The binder covered a largely helical face of its target, a ribbon-helix-helix domain-containing protein from Alphaproteobacteria, where a nonpolar patch was bordered by loops and charged side chains. Two helices of the 72-residue minibinder lay across this surface.

Target sequence: MEKTDLICKNIRIGTHRTSMRLENEIWSALEEIAHREHCKMNAICDLVNHNRPRELSLTAAVRLFIITYFRKAATEEGHFRAGHGKLATLLNTPSNPLPATTHPEISMQDGPRAE

Starting binder: PLSREAYFARLLLRSFAGFLREAERGRDPEEALRFVAYFGKEASGDPAFREAFRVFVPRIEALIREKRRRSS

The predicted pose of the binder on its target:
Amino acid sequence: MEKTDLICKNIRIGTHRTSMRLENEIWSALEEIAHREHCKMNAICDLVNHNRPRELSLTAAVRLFIITYFRKAATEEGHFRAGHGKLATLLNTPSNPLPATTHPEISMQDGPRAE
Amino acid sequence: PLSREAYFARLLLRSFAGFLREAERGRDPEEALRFVAYFGKEASGDPAFREAFRVFVPRIEALIREKRRRSS
Repeated sequence: MEKTDLICKNIRIGTHRTSMRLENEIWSALEEIAHREHCKMNAICDLVNHNRPRELSLTAAVRLFIITYFRKAATEEGHFRAGHGKLATLLNTPSNPLPATTHPEISMQDGPRAE
Repeated sequence: PLSREAYFARLLLRSFAGFLREAERGRDPEEALRFVAYFGKEASGDPAFREAFRVFVPRIEALIREKRRRSS
């Protein structure tokens, strides 16, 4: 069951204004990323748009970014708890498509583990 | 407060539900499949993704088939 109203907000991308329709919880997640990364929501959306696959809308690409951001935090934490996969994680993450890492200690550095 | 795995899973489910709601309102349901394809490139082994895929993708595909039947 889901009962989710989509909330429309205007976002400035460069010199253009556009709108996105997202659930309140997704807007809150985007605001959390902006806080962790010390930037504004518009800056994140602009970065996402610049790197957006041609076949995805801005809204879909922003969803992808948000979910991937928090998935990386969950995945890295899970590997850390197991005490295994640090080398495998390093070898299996050839590149991060966006520089926005999810963990506070490594928000500016890609790839390497906290060991 | 939710664990990080539970939070990720909830955001994923919210996004799939959002695509479904937009598709039911007449927006292009094929975008949901493109989103799934992009996310699945890296997350196909993830239990949260597999559960979301199992629940939502058949529903989106059904809406796409319904749309195509109406146009034929």

All structures were computed, and each statement about binding is a prediction from a modeled interface rather than a measurement. Swaps refer to binder positions, and each design was compared with the parent sequence, the best one up to that point.

With R34L in place, predicted binding fell. In the binder's second helix, R34 had rested against target E55 and hydrogen-bonded to its backbone. Leucine cannot make that bond, which may be why the variant could not be placed reliably on the target.

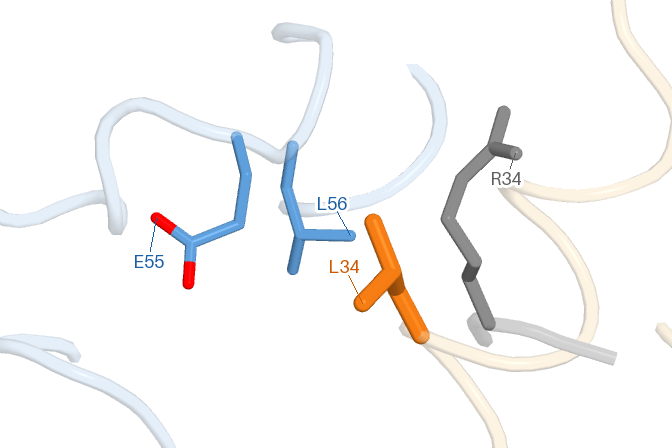
R34L near target E55 and L56, with the old side chain gray, the new one orange and target residues blue. Only one of the repeated predictions is pictured each time, with dashes for its possible hydrogen bonds; the text counts only contacts that most of the models share.

For the E42L design, the computed result was a large loss relative to the parent sequence. Binder E42, late in the second helix, had a backbone-mediated hydrogen bond with target R71. The leucine version found no dependable binding position. An acid probably suited the neighborhood of that arginine better than a hydrocarbon did.

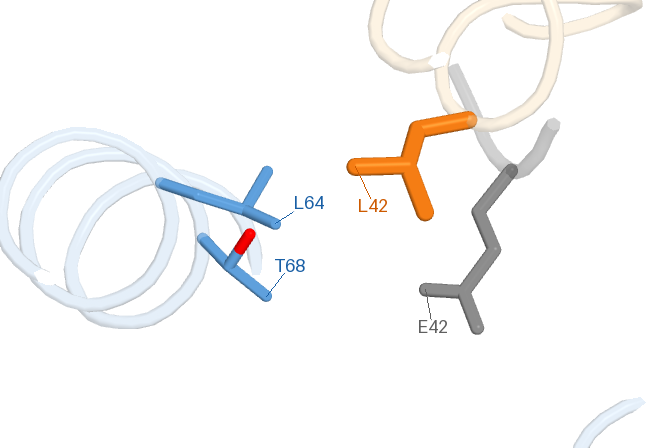
E42L overlaid on the earlier design's pose, near target L64 and T68.

S15D amounted to a major setback for predicted binding. From the first helix, binder S15 had nestled against target R63 and hydrogen-bonded to it. Aspartate might seem a natural partner for arginine, but the modeled complex became uncertain, perhaps because the site had little room for a larger, charged group.

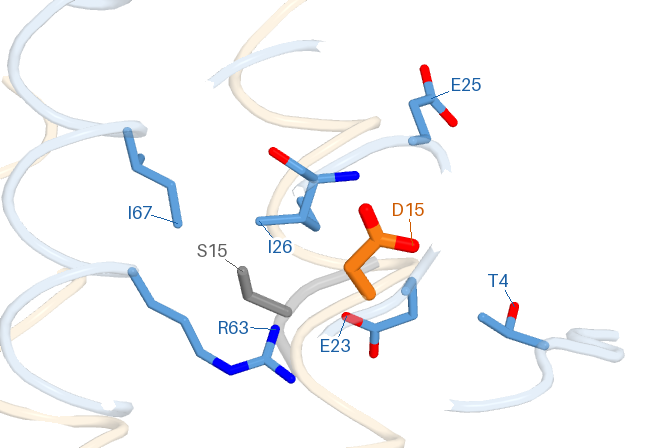
S15D overlaid on the earlier design's pose, with target E23, I26, R63 and I67 among the residues shown.

Introducing E5Y raised the predicted affinity sharply. Near the start of the first helix, both glutamate and tyrosine only grazed target A74. Elsewhere, binder F8 gained contact with target F70, and binder E31 settled against target S57. The helix may have seated better, though the tyrosine's own contact hardly explained so large a gain. This design became the parent sequence.

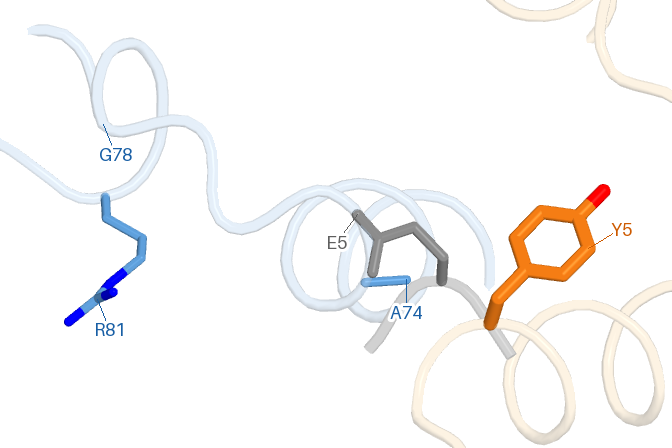
E5Y beside target A74, G78 and R81.

The effect of E31P together with A37I was strongly unfavorable for modeled binding. Binder E31 had hydrogen-bonded to both the backbone and side chain of target S57 and touched target A60, while binder A37 had no consistent partner. The variant's placement was unreliable. Proline removes those bonding groups and can distort a helix, but the two swaps were not separated.

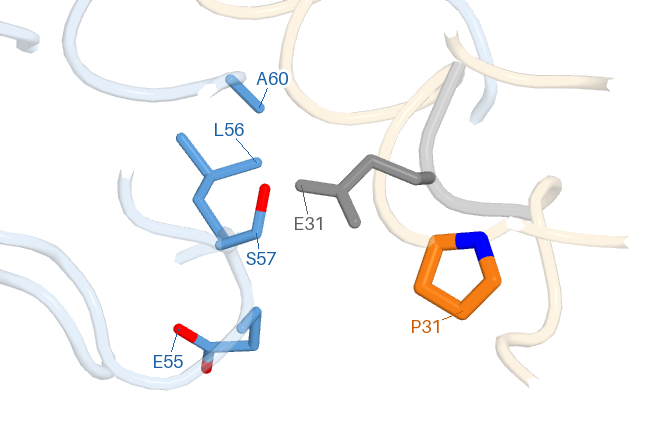
E31P overlaid on the earlier design's pose, near target E55, L56, S57 and A60.

With R4D at the start of the first helix, predicted binding dropped. The arginine had leaned on target A74. Aspartate kept that contact, added target A73 and formed a salt bridge with target R36. These apparently favorable contacts did not explain the loss, and the binder kept R4.

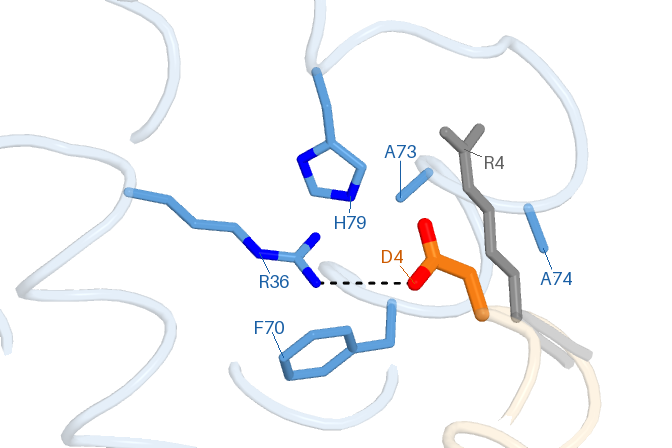
R4D with the old binder overlaid on the new pose, near target R36, A73 and A74.

The G18T design showed a large computed gain over the parent sequence. Binder G18, in the first helix, had scarcely reached target E23, whereas threonine lay against it and made a hydrogen bond. The binder shifted, and its R14 lost contact with target I26. A small hydroxyl-bearing side chain seemed to fill a gap beside the acid that glycine had left open. G18T was carried forward with E5Y.

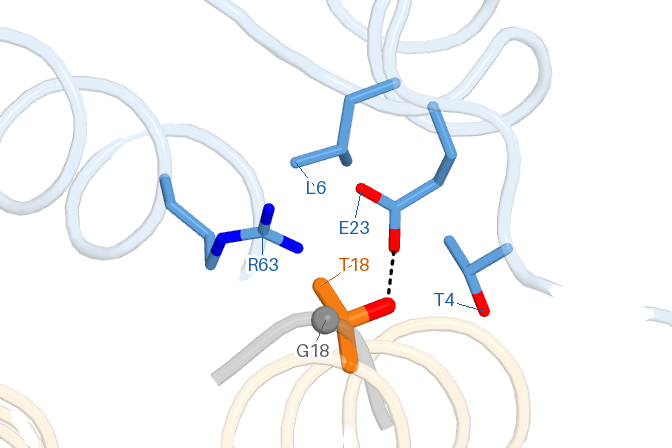
G18T beside target T4, L6, E23 and R63.

E31S came out as a loss for predicted binding. Serine held none of the glutamate's contacts with target S57 and A60, probably because it was too short. The binder moved, and its T18 no longer lay against target E23. New contacts from binder Y38 to target L64 and binder F39 to target R71 evidently did not compensate.

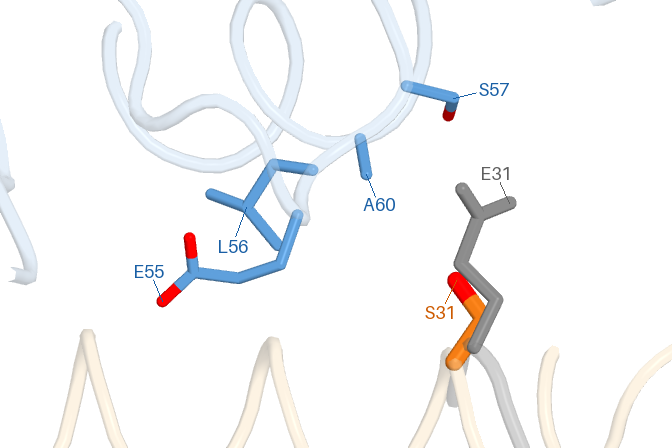
E31S near target E55, L56, S57 and A60.

Introducing F19I and F39L together raised the expected affinity. In the first helix, F19 had pressed on target R63, which isoleucine only brushed. In the second, leucine preserved the contacts of F39 with target L64 and I67. As the binder shifted, its Y38 reached target L64 and its D46 drew against target R71, while its A43 left that arginine. Smaller nonpolar side chains may have allowed a closer fit, but neither swap could be credited alone. Both entered the parent sequence.

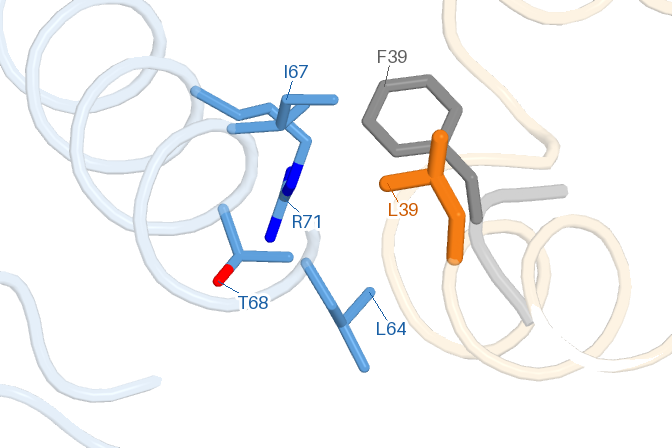
F39L among target L64, I67, T68 and R71.

E31W had a severely unfavorable effect on predicted binding. The glutamate's hydrogen bonds to target S57 and its contact with target A60 gave way to a complex that could not be modeled with confidence. Since a small serine had also done worse here, the site appeared to need glutamate's particular reach and ability to accept hydrogen bonds.

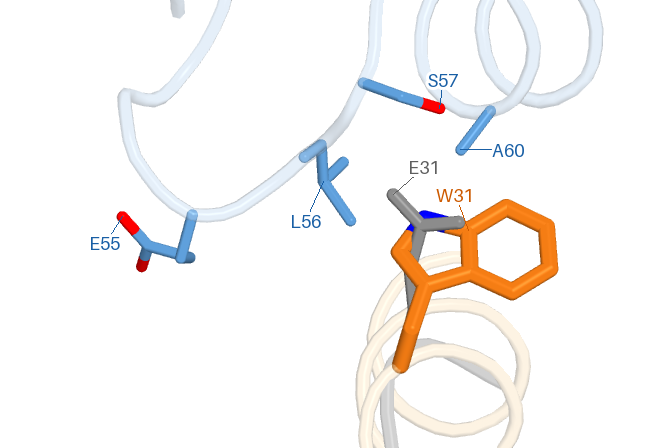
E31W overlaid on the earlier design's pose, near target E55, L56, S57 and A60.

With F8L and D46Y in place, modeled binding fell steeply. In the first helix, leucine kept the contacts of F8 with target I67 and R71 but missed target F70. In the loop after the second helix, tyrosine still touched target R71 and hydrogen-bonded to target T75, but gave up the salt bridge from D46 to that arginine. The binder also shifted, loosening its S15 from target R63. Either swap, or both, could have been responsible.

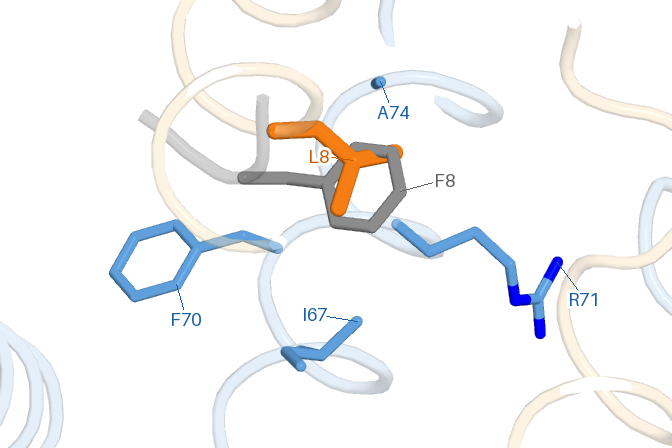
F8L beside target I67, F70, R71 and A74.

For Y7L, the computed result was rough parity with the parent sequence. Leucine met target F70 from the first helix just as tyrosine had, suggesting that nonpolar contact was enough there. Binder E31 lost target A60 and binder D46 lost its contact and salt bridge with target R71, with little net effect. The parent sequence retained Y7.

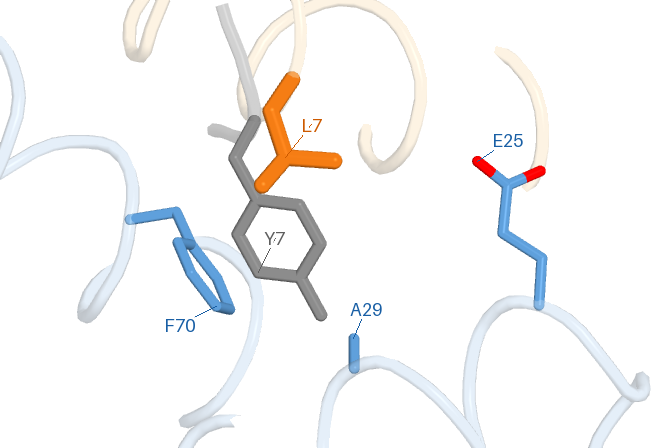
Y7L near target E25, A29 and F70.

Pairing L12A with E31S was a heavy loss for predicted binding. Binder L12 had rested on target I67, and binder E31 had gripped target S57. With both shortened, no trustworthy binding arrangement emerged. E31S alone had cost less on an earlier parent sequence, which hinted that trimming the leucine added to the damage.

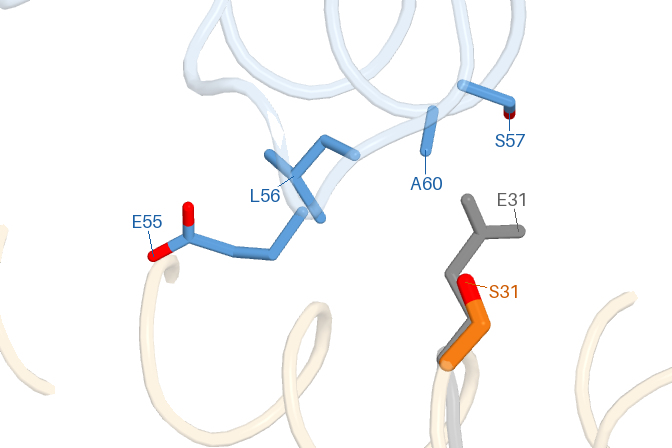
E31S overlaid on the earlier design's pose, near target E55, L56, S57 and A60.

Introducing R10Q left the predicted affinity about where it was. In the first helix, R10 had lain along target E25 and formed a salt bridge with it. Glutamine made no lasting contact, and binder L11 also lost touch with that glutamate. The bridge seemed dispensable, perhaps because binder R14 offered the same acid another partner. The swap was not kept.

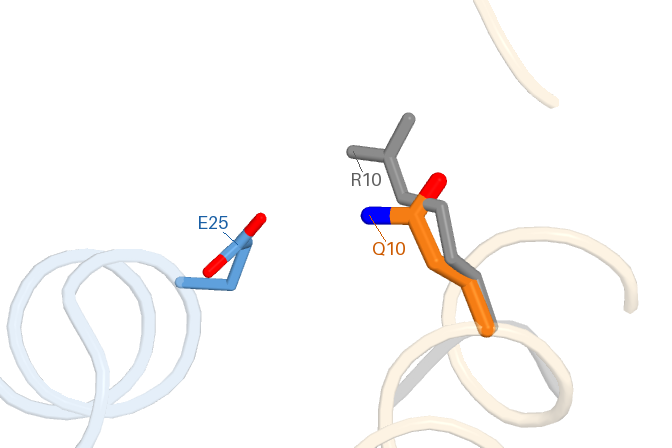
R10Q near target E25.

On its own, L12A was strongly unfavorable for computed binding. Alanine still touched target I67, but binder R4, S15 and E31 lost close contact with target E77, R63 and A60, respectively, while binder T18 gained target R63. Changes so widely spread suggested that the leucine's bulk helped seat the whole binder on the nonpolar patch.

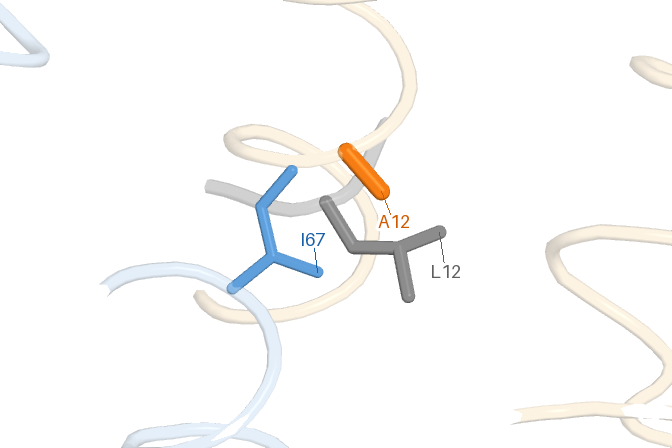
L12A beside target I67.

With S15E in place, predicted binding fell sharply. The serine had hydrogen-bonded to target R63 and sat snugly against it, whereas the glutamate version had no credible placement. As with aspartate, the likely problem was a larger, negative group in a confined site, despite the arginine nearby.

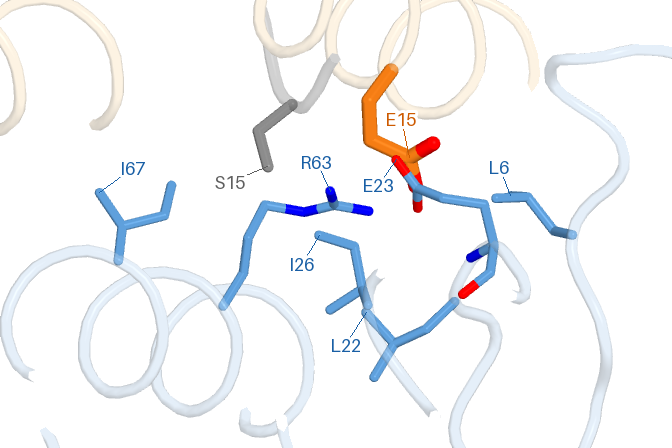
S15E overlaid on the earlier design's pose, with target E23, I26, R63 and I67 among the residues shown.

The R14K design was computed to bind about as well as the parent sequence. Binder R14, in the first helix, had formed a salt bridge with target E25, and lysine simply lay against that residue. The exact geometry of this charge pair appeared to matter little, and R14 was retained.

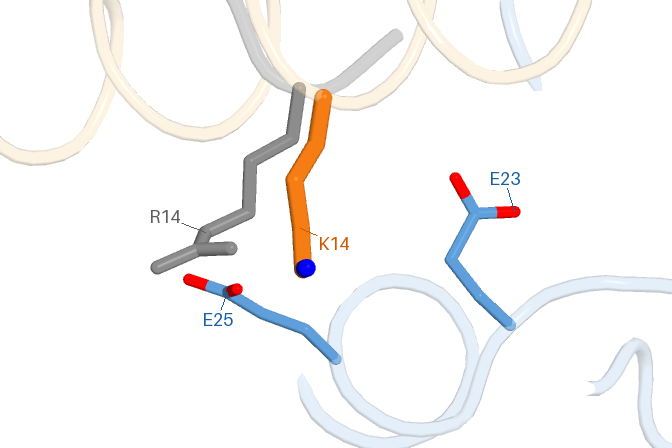
R14K near target E23 and E25.

The best design overall carried E5Y, G18T, F19I and F39L. It had a confidently modeled interface and was predicted to bind far better than the starting binder.

Final binder: PLSRYAYFARLLLRSFATILREAERGRDPEEALRFVAYLGKEASGDPAFREAFRVFVPRIEALIREKRRRSS

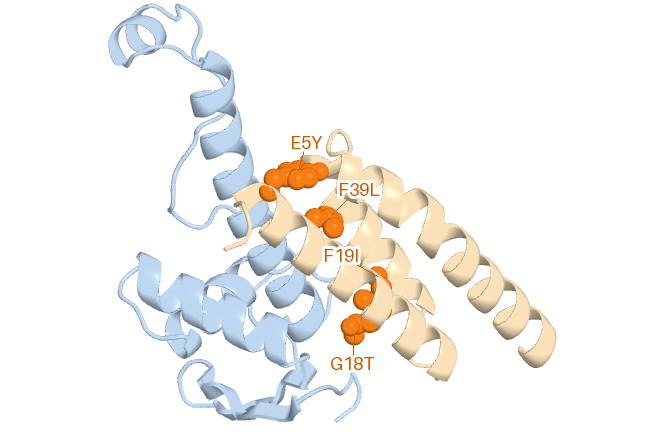
The whole final complex, with the target pale blue, the binder pale orange and the side chains that differ from the start as orange spheres.

Taken together, the predictions favored nonpolar coverage of target L64, I67 and F70, supplied by binder F8, L11, L12, F35, Y38 and L39. Leucine was much preferred to alanine at binder position 12, while isoleucine and leucine did better as a pair than phenylalanines at 19 and 39. Around this core, the favored binder had small hydroxyl side chains at 15 and 18 for target R63 and E23, glutamate at 31 for target S57, arginine at 34 for the backbone of target E55, and acids at 42 and probably 46 for target R71. Tyrosine was favored at binder position 5, for reasons that remained unclear, and positions 7, 10 and 14 each tolerated the swap tried.

The predictions argued against acids at binder positions 4 and 15, leucine at 34 or 42, and either shortening or enlarging E31. Placing an opposite charge near a target arginine was not enough to improve predicted binding, even when a salt bridge formed.